Researcher: The target is a bacterial adenylate kinase, an enzyme that transfers phosphate between adenine nucleotides.

Target sequence: MLNIILIGPPGSGKGTQAKQISTQYNLKHLSTGDILRNEVKNQTPLGLQAKAIMDKGELVSDEIVIGMIKNFIDNTFDVAGFLYDGFPRTVAQAEALNKMLQQKNMVVNAILFMNAPENVFIERMQKRAQIEGRTDDADIHVIKKRLVEYYEKTFPVKEYYEKHFTNAFHTINADQDVNAVFKDICAVIEKL

The starting binder is a 64-residue minibinder: MNFEKMTSAEIVDYLFFLADRRAADGNPDGKLTDKEREEFLKYLDLFNKPGLKNLYYILFGDED

The predicted pose of the binder on its target:
Amino acid sequence: MLNIILIGPPGSGKGTQAKQISTQYNLKHLSTGDILRNEVKNQTPLGLQAKAIMDKGELVSDEIVIGMIKNFIDNTFDVAGFLYDGFPRTVAQAEALNKMLQQKNMVVNAILFMNAPENVFIERMQKRAQIEGRTDDADIHVIKKRLVEYYEKTFPVKEYYEKHFTNAFHTINADQDVNAVFKDICAVIEKL
Amino acid sequence: MNFEKMTSAEIVDYLFFLADRRAADGNPDGKLTDKEREEFLKYLDLFNKPGLKNLYYILFGDED
């Protein structure tokens, strides 16, 4: 049972790669946003608890989020593993995930860090805004601020995995076309 | 959208509405624009609503 974490900023093509990886390797895409929405919609015990907390404007604990992920894993069948997209987002969440996986006799098999010079991501985000008809709002200042926020949040998580999961941590050159990036990702996954 | 006049519960419901719309249709209108996102996050910081800020990132992440 594979557990693969995909880390990348906006403009990295992470969503496109996630779809291709999930299809190619029969991995279940794991989105904490989708999991949270389903727990709340279905009024599960954790969903009710999380809804009450969120309605007060309070922080849903990492324990609750990990509990929801555990339920998702336990109720997913006929897959080769899971592809983690947008989680973990903090070192505390990464530690909690590692502990939960260990209790299930699982490990994180790979962490794929999509990396490129900042200007590559900025240019991609600007192009996307133009294609989506948001050209007047494609303010480079707003785009740069989004990247700064991402790196401030993600860099500690990236350093954590690079330091403590060194053999599983892989930097992927995101300064390539979609097919070349996918080929590099496949080369990593095929060695697992 | 006038977030200043909304309760936390109303903001939660609105964020779930956007996320459901995005998931159901793949509709690009099922998210805030980059300008709206900046204004919303600035509002949450100004009024000390870190739980709602965290919810936003759980639902929408760093969208590509």
């Amino acid at each position: 049972m594979l557990n693969i974490i995909l880390i990348g900023p906006p403009g990295s093509g992470k969503g496109t790669q996630a779809k291709q990886i999930s299809t190619q390797y029969n991995l279940k895409h794991l989105s904490t946003g989708d999991i949270l929405r389903n727990e709340v919609k279905n009024q599960t015990p954790l969903g009710l608890q999380a809804k009450a907390i969120m309605d007060k404007g309070e922080l849903v604990s990492d324990e609750i989020v990990i509990g929801m992920i555990k339920n998702f894993i336990d109720n997913t069948f006929d897959v080769a593993g899971f592809l983690y997209d947008g989680f973990p987002r903090t070192v505390a969440q990464a530690e909690a995930l590692n502990k939960m996986l260990q209790q299930k006799n699982m490990v994180v098999n790979a962490i794929l860090f999509m990396n490129a010079p900042e200007n590559v991501f900025i240019e991609r985000m600007q192009k996307r805004a133009q294609i989506e008809g948001r050209t007047d709002d494609a303010d480079i200042h707003v785009i740069k601020k989004r990247l700064v926020e991402y790196y401030e949040k993600t860099f500690p998580v990236k350093e954590y995995y690079e330091k403590h999961f060194t053999n599983a941590f892989h930097t992927i050159n995101a300064d390539q076309d979609v097919n070349a990036v996918f080929k590099d990702i496949c080369a990593v996954i095929e060695k697992l | 959208m006038n977030f200043e006049k909304m309760t936390s519960a109303e903001i939660v419901d609105y964020l779930f509405f956007l996320a459901d719309r995005r998931a159901a249709d793949g509709n690009p209108d099922g998210k805030l624009t980059d300008k709206e996102r900046e204004e919303f996050l600035k509002y949450l910081d100004l009024f000390n609503k870190p739980g709602l800020k965290n919810l936003y990132y759980i639902l929408f992440g760093d969208e590509d």

What is the site like?

Modeller: It is mostly helices and loops, combining a nonpolar patch at target Leu36, Val40 and Met54 with charged residues such as Arg37, Glu132 and Glu149. All structures and binding effects here are computed and would need confirming by experiment.

Researcher: What do K53R and N54Q do in the binder's third helix?

Modeller: They are predicted to boost binding. Binder Arg53 forms a salt bridge with target Glu149, which lysine did not. The longer binder Gln54 keeps target Leu59 and reaches Val60, hydrogen bonding to its backbone. Either could be responsible, and both enter the best design so far, the basis and comparison for each new trial.

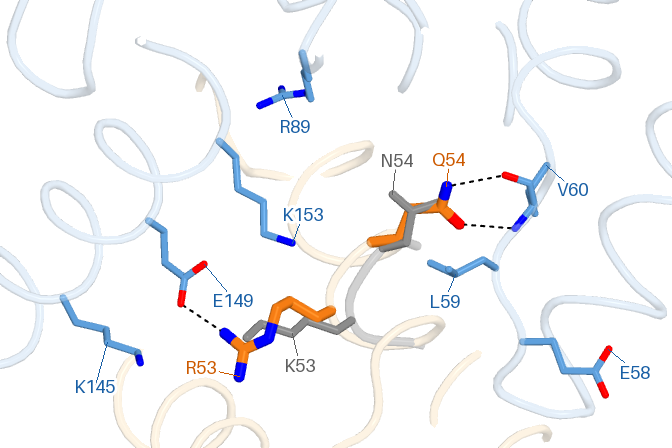
K53R and N54Q near target Leu59, Val60 and Glu149, with old side chains gray, new ones orange and target residues blue. Each close-up shows one of several predicted models, with close polar atoms joined by dashes; only those that persist from model to model count as bonds in the text.

Researcher: How about K31R in a loop, with D34F in the second helix?

Modeller: The predicted effect is negative. Binder position 31 escapes the like charge of target Arg128, but position 34 leaves target Arg134. Neither new side chain finds a steady partner, and the pose changes.

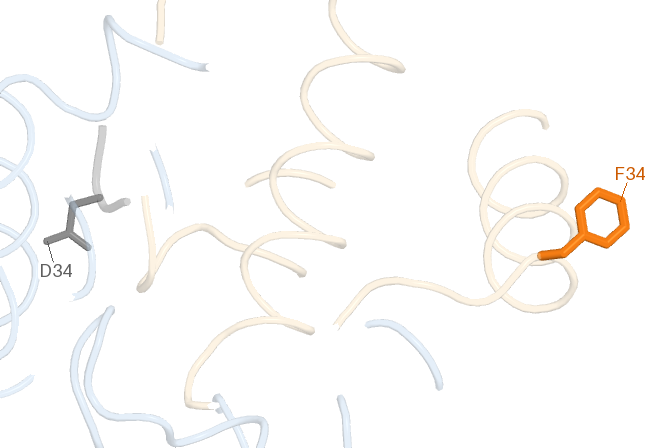
D34F, with the old binder overlaid on the new pose and no target residue close enough to draw.

Researcher: And S8T in the first helix, with Y57E in the third?

Modeller: Predicted binding is about the same, so neither stays. Binder Thr8 settles against target Asp55. Binder Glu57 pairs with target Arg89 but faces the negative Glu149, where tyrosine packed, so attraction and repulsion may cancel.

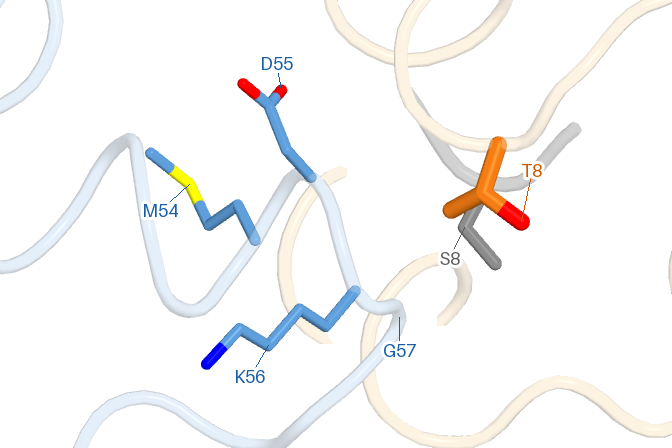
S8T beside target Met54, Asp55 and Lys56.

Researcher: What follows from A9N, G51V, Y57N and E63Y?

Modeller: They are predicted to diminish binding sharply. In the third helix, binder Val51 adds packing but loses glycine's backbone hydrogen bond to target Gly57, perhaps through crowding. Binder positions 9 and 63 also lose hydrogen bonds, and the smaller Asn57 leaves target Glu149.

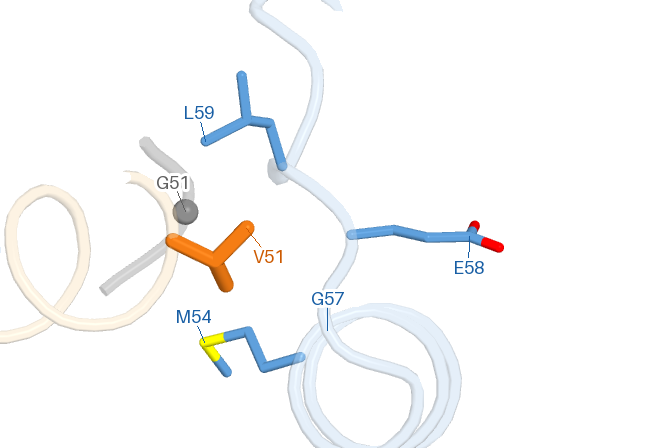
G51V beside target Met54, Gly57 and Leu59.

Researcher: What about Q54R and L59T in the third helix?

Modeller: The predicted effect is strongly negative. Binder Arg54 loses glutamine's hold on target Val60, while the shorter Thr59 only grazes target Arg37. Binder Phe16 and Ile58 both leave target Leu36, suggesting a loosened nonpolar patch.

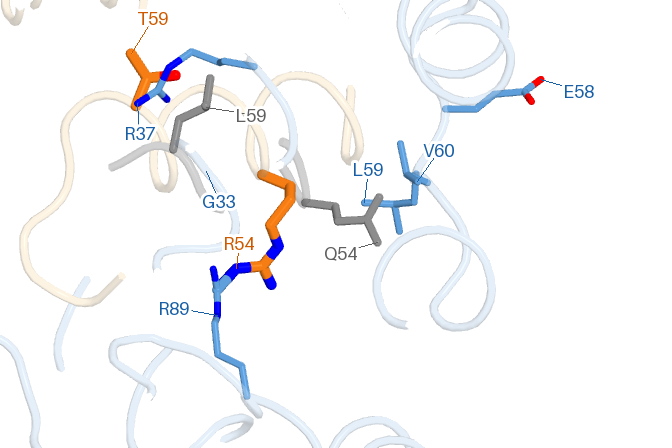
Q54R and L59T near target Arg37, Leu59 and Val60.

Researcher: How do V12I, A23D, D34K and G61E fare?

Modeller: They are predicted to diminish binding greatly. Binder Ile12 keeps valine's partners, Asp23 and Glu61 add little, and Lys34 moves from target Arg134 to Thr135 and Asp136. Binder Lys31 and Arg37 now approach target Arg134, possibly repelling it, and binder Phe16 loses target Leu36.

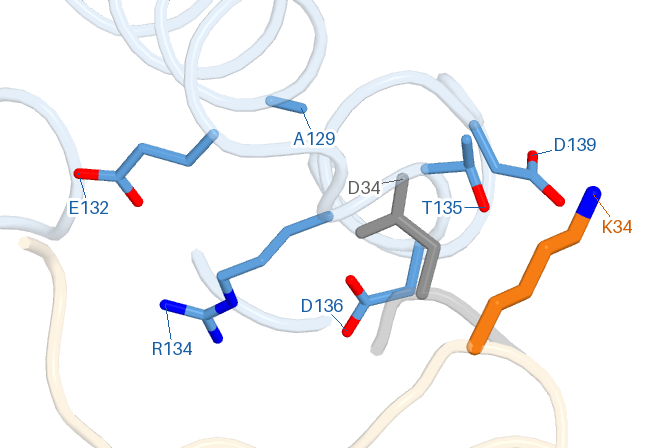
D34K near target Arg134, Thr135 and Asp136.

Researcher: And G51V, R53E, Q54Y and D64E?

Modeller: The predicted effect is heavily negative, with no reliable placement for the binder. These positions previously bonded to target Gly57, Glu149, Val60, Lys14 and Arg128. Charge reversal at binder position 53 could repel target Glu149, but that is conjecture.

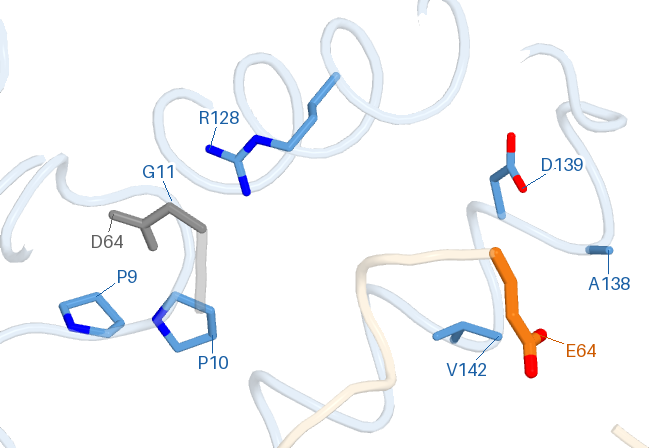
D64E overlaid on the earlier pose, near target Gly11 and Arg128.

Researcher: What happens with D20P, A23M, L52V and G61R?

Modeller: They are predicted to diminish binding substantially. Binder Pro20 gives up aspartate's salt bridge to target Arg37 and may distort the first helix. Binder Met23 and Val52 add little. In the tail, binder Arg61 pairs with target Asp85, but neighbouring Asp62 loses target Arg89.

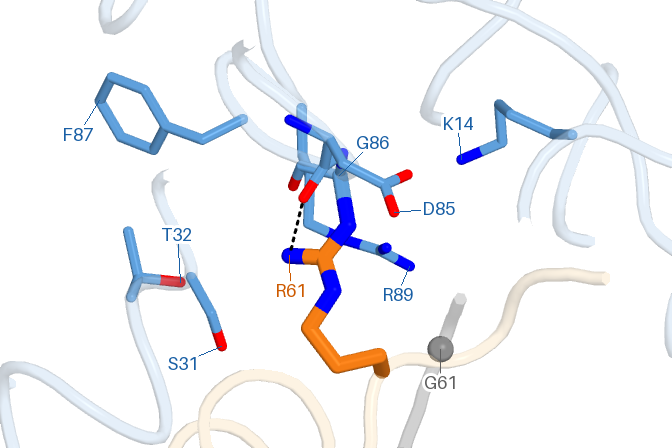
G61R near target Asp85, Gly86 and Arg89.

Researcher: What about D20E and D34S?

Modeller: The predicted effect is neutral, so neither is kept. The longer binder Glu20 pairs with both target Arg37 and Lys41, and Ser34 shifts to target Asp136. Binder Asp45 loses its bridge to target Lys145, perhaps offsetting the gain.

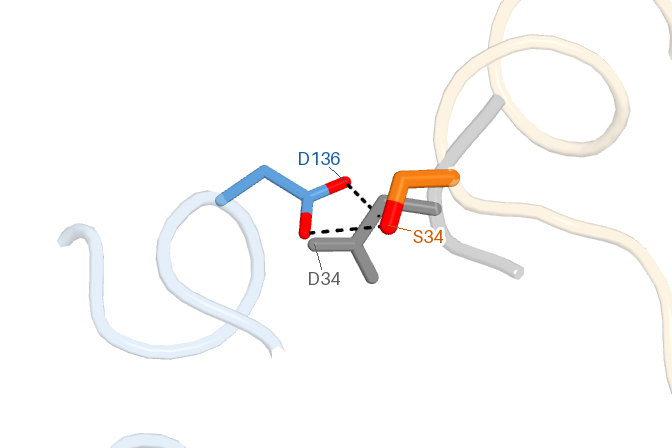
D34S near target Asp136, with the old binder overlaid on the new pose.

Researcher: And S8T with the loop substitutions G26P, D29K and K31R?

Modeller: The predicted effect is positive, and all four join the best design so far. Binder Arg31 leaves target Arg128 and pairs with Glu132, though Arg134 and Arg146 are close. Binder Pro28 also meets target Glu132, and Thr8 rests on target Asp55. Binder Pro26 and Lys29 make no steady contact but may shape the loop. K31R found no partner alongside D34F, so context seems important.

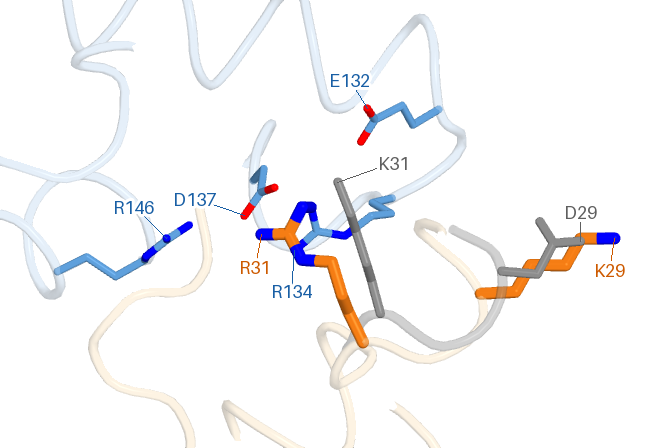
K31R and D29K near target Glu132, Arg134 and Arg146.

Researcher: How do D34F and Y43H fare in the second helix?

Modeller: Together they are predicted to diminish binding severely, leaving the binder's placement uncertain. Binder Asp34 lay against target Asp136, while Tyr43 had no steady partner, so contacts cannot explain the drop.

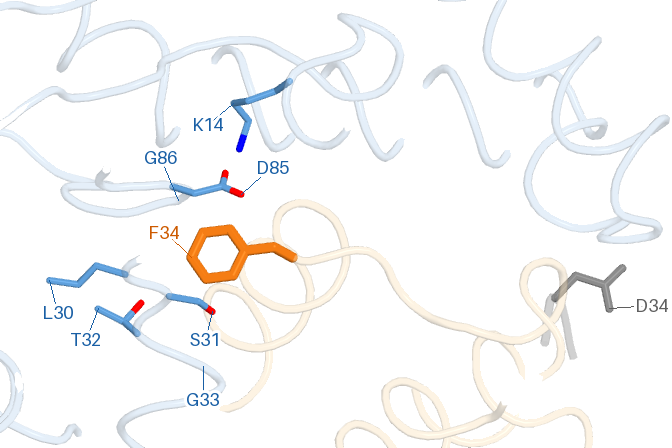
D34F overlaid on the earlier pose, with target Lys14, Thr32 and Asp85 drawn.

Researcher: And D34F with L44A, in the same helix?

Modeller: Predicted binding hardly changes, and neither is retained. Binder Phe34 trades target Asp136 for Asp137, Val142 and Lys145, while position 44 stays off the interface. Phenylalanine can thus be accommodated, which casts suspicion on Y43H or that pairing in the previous trial.

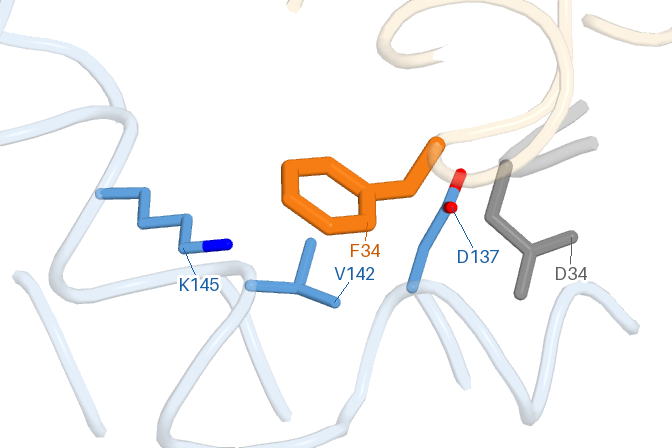
D34F near target Asp137, Val142 and Lys145, with the old binder overlaid on the new pose.

Researcher: What do R31Y and Y57H do?

Modeller: They are predicted to diminish binding. The uncharged binder Tyr31 loses the bridge to target Glu132. The smaller binder His57 gives up tyrosine's hydrogen bonds to target Arg89 and Glu149 and only brushes Lys153. Either loss could matter.

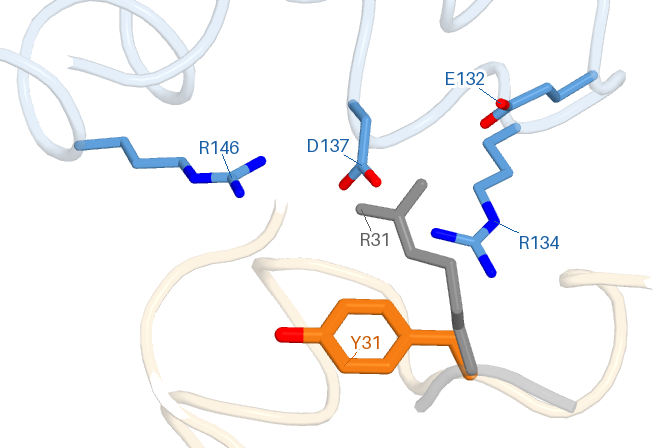
R31Y near target Glu132 and Arg134.

Researcher: How about D34N, Q54L, D62I and E63A?

Modeller: The predicted effect is negative. Binder Asn34 gains hydrogen bonds to target Asp137, but Leu54 cannot bond to target Val60 as glutamine did. In the tail, binder Ile62 and Ala63 pack elsewhere, surrendering bonds to target Lys14, Arg89 and Arg146. The new contacts apparently fail to compensate.

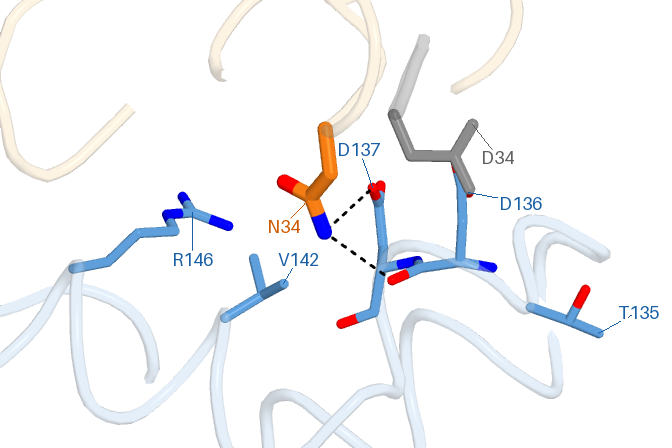
D34N near target Asp137 and Val142.

Researcher: And L32M in the loop, with R37P in the second helix?

Modeller: The predicted effect is roughly neutral, so both are dropped. Binder Met32 stays peripheral, like leucine. Binder Pro37 removes a positive charge near target Arg146, but lost packing on target Glu132 and Lys153 may balance that relief.

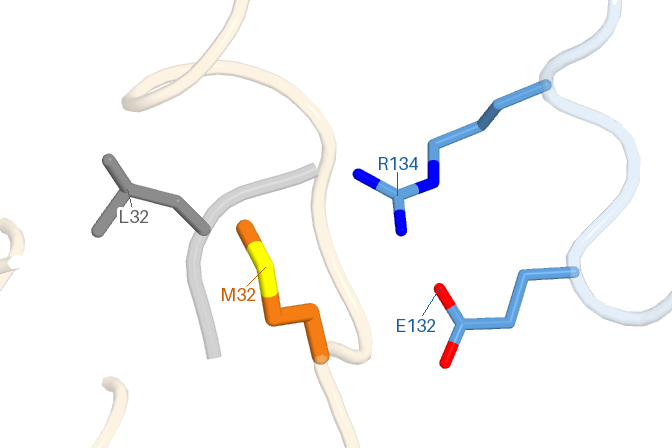
L32M near target Glu132 and Arg134, with the old binder overlaid on the new pose.

Researcher: What comes of D13H, A23E, R31E and R37M?

Modeller: They are predicted to diminish binding markedly. Binder His13 and Glu31 lose the bridges to target Lys51 and Glu132. Those losses may outweigh binder Glu23 pairing with target Arg37 and binder Met37 easing repulsion from target Arg146.

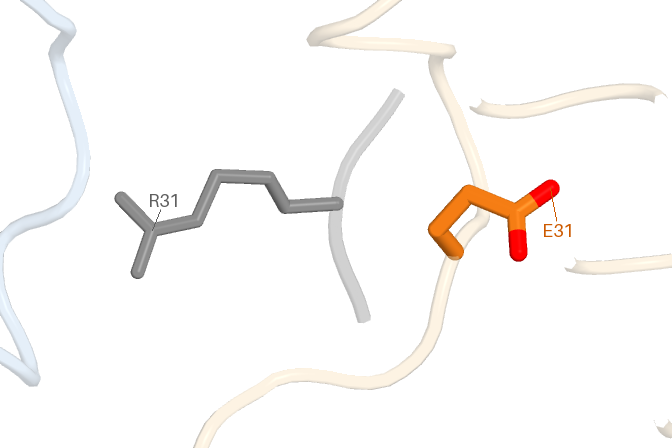
R31E, with the old binder overlaid on the new pose and no target residue close enough to draw.

Researcher: What about F16K and L41M?

Modeller: Their predicted effect is negative. In the first helix, binder Phe16 covered target Leu36, Arg37, Val40 and Met54. Lysine abandons that largely nonpolar surface for target Asp55, beside the like-charged Lys51. Binder Met41 moves from target Lys145 to Glu149. Losing the ring's packing is the likelier cause.

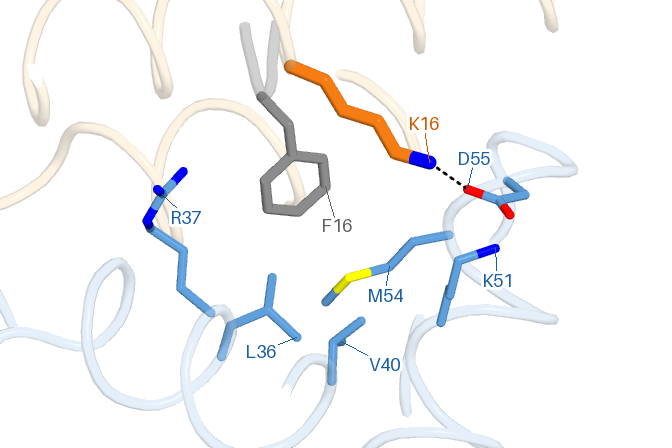
F16K near target Leu36, Val40, Met54 and Asp55.

Researcher: Which design is best overall?

Modeller: The one carrying S8T, G26P, D29K, K31R, K53R and N54Q, which is predicted to bind better than the start, with a confidently modelled interface.

Final sequence: MNFEKMTTAEIVDYLFFLADRRAADPNPKGRLTDKEREEFLKYLDLFNKPGLRQLYYILFGDED

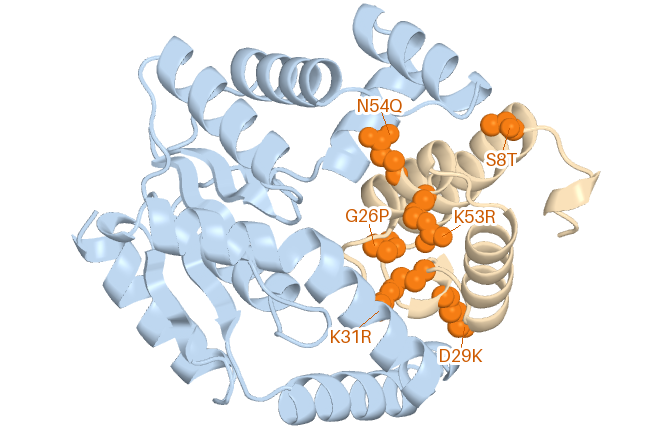
The final complex, with the target pale blue, the binder pale orange and substituted side chains as orange spheres.

Researcher: What does this target want from a binder?

Modeller: The predictions favor nonpolar binder Val12, Phe16, Leu55 and Ile58 around target Leu36 and Met54, with a small Gly51 nearby. Binder Gln54 and Tyr57 combine packing with hydrogen bonds, to target Val60 and Glu149 respectively. Charges should be complementary: binder Arg31 opposite target Glu132, and acids at binder positions 13, 20, 45, 62 and 64 opposite the target's lysines and arginines.

Since substitutions came in groups, individual roles remain inferences. Still, the predictions argue against charging binder position 16, shrinking 59, reversing charge at 31 or 53, or stripping the tail's acids, even when new contacts appear in exchange.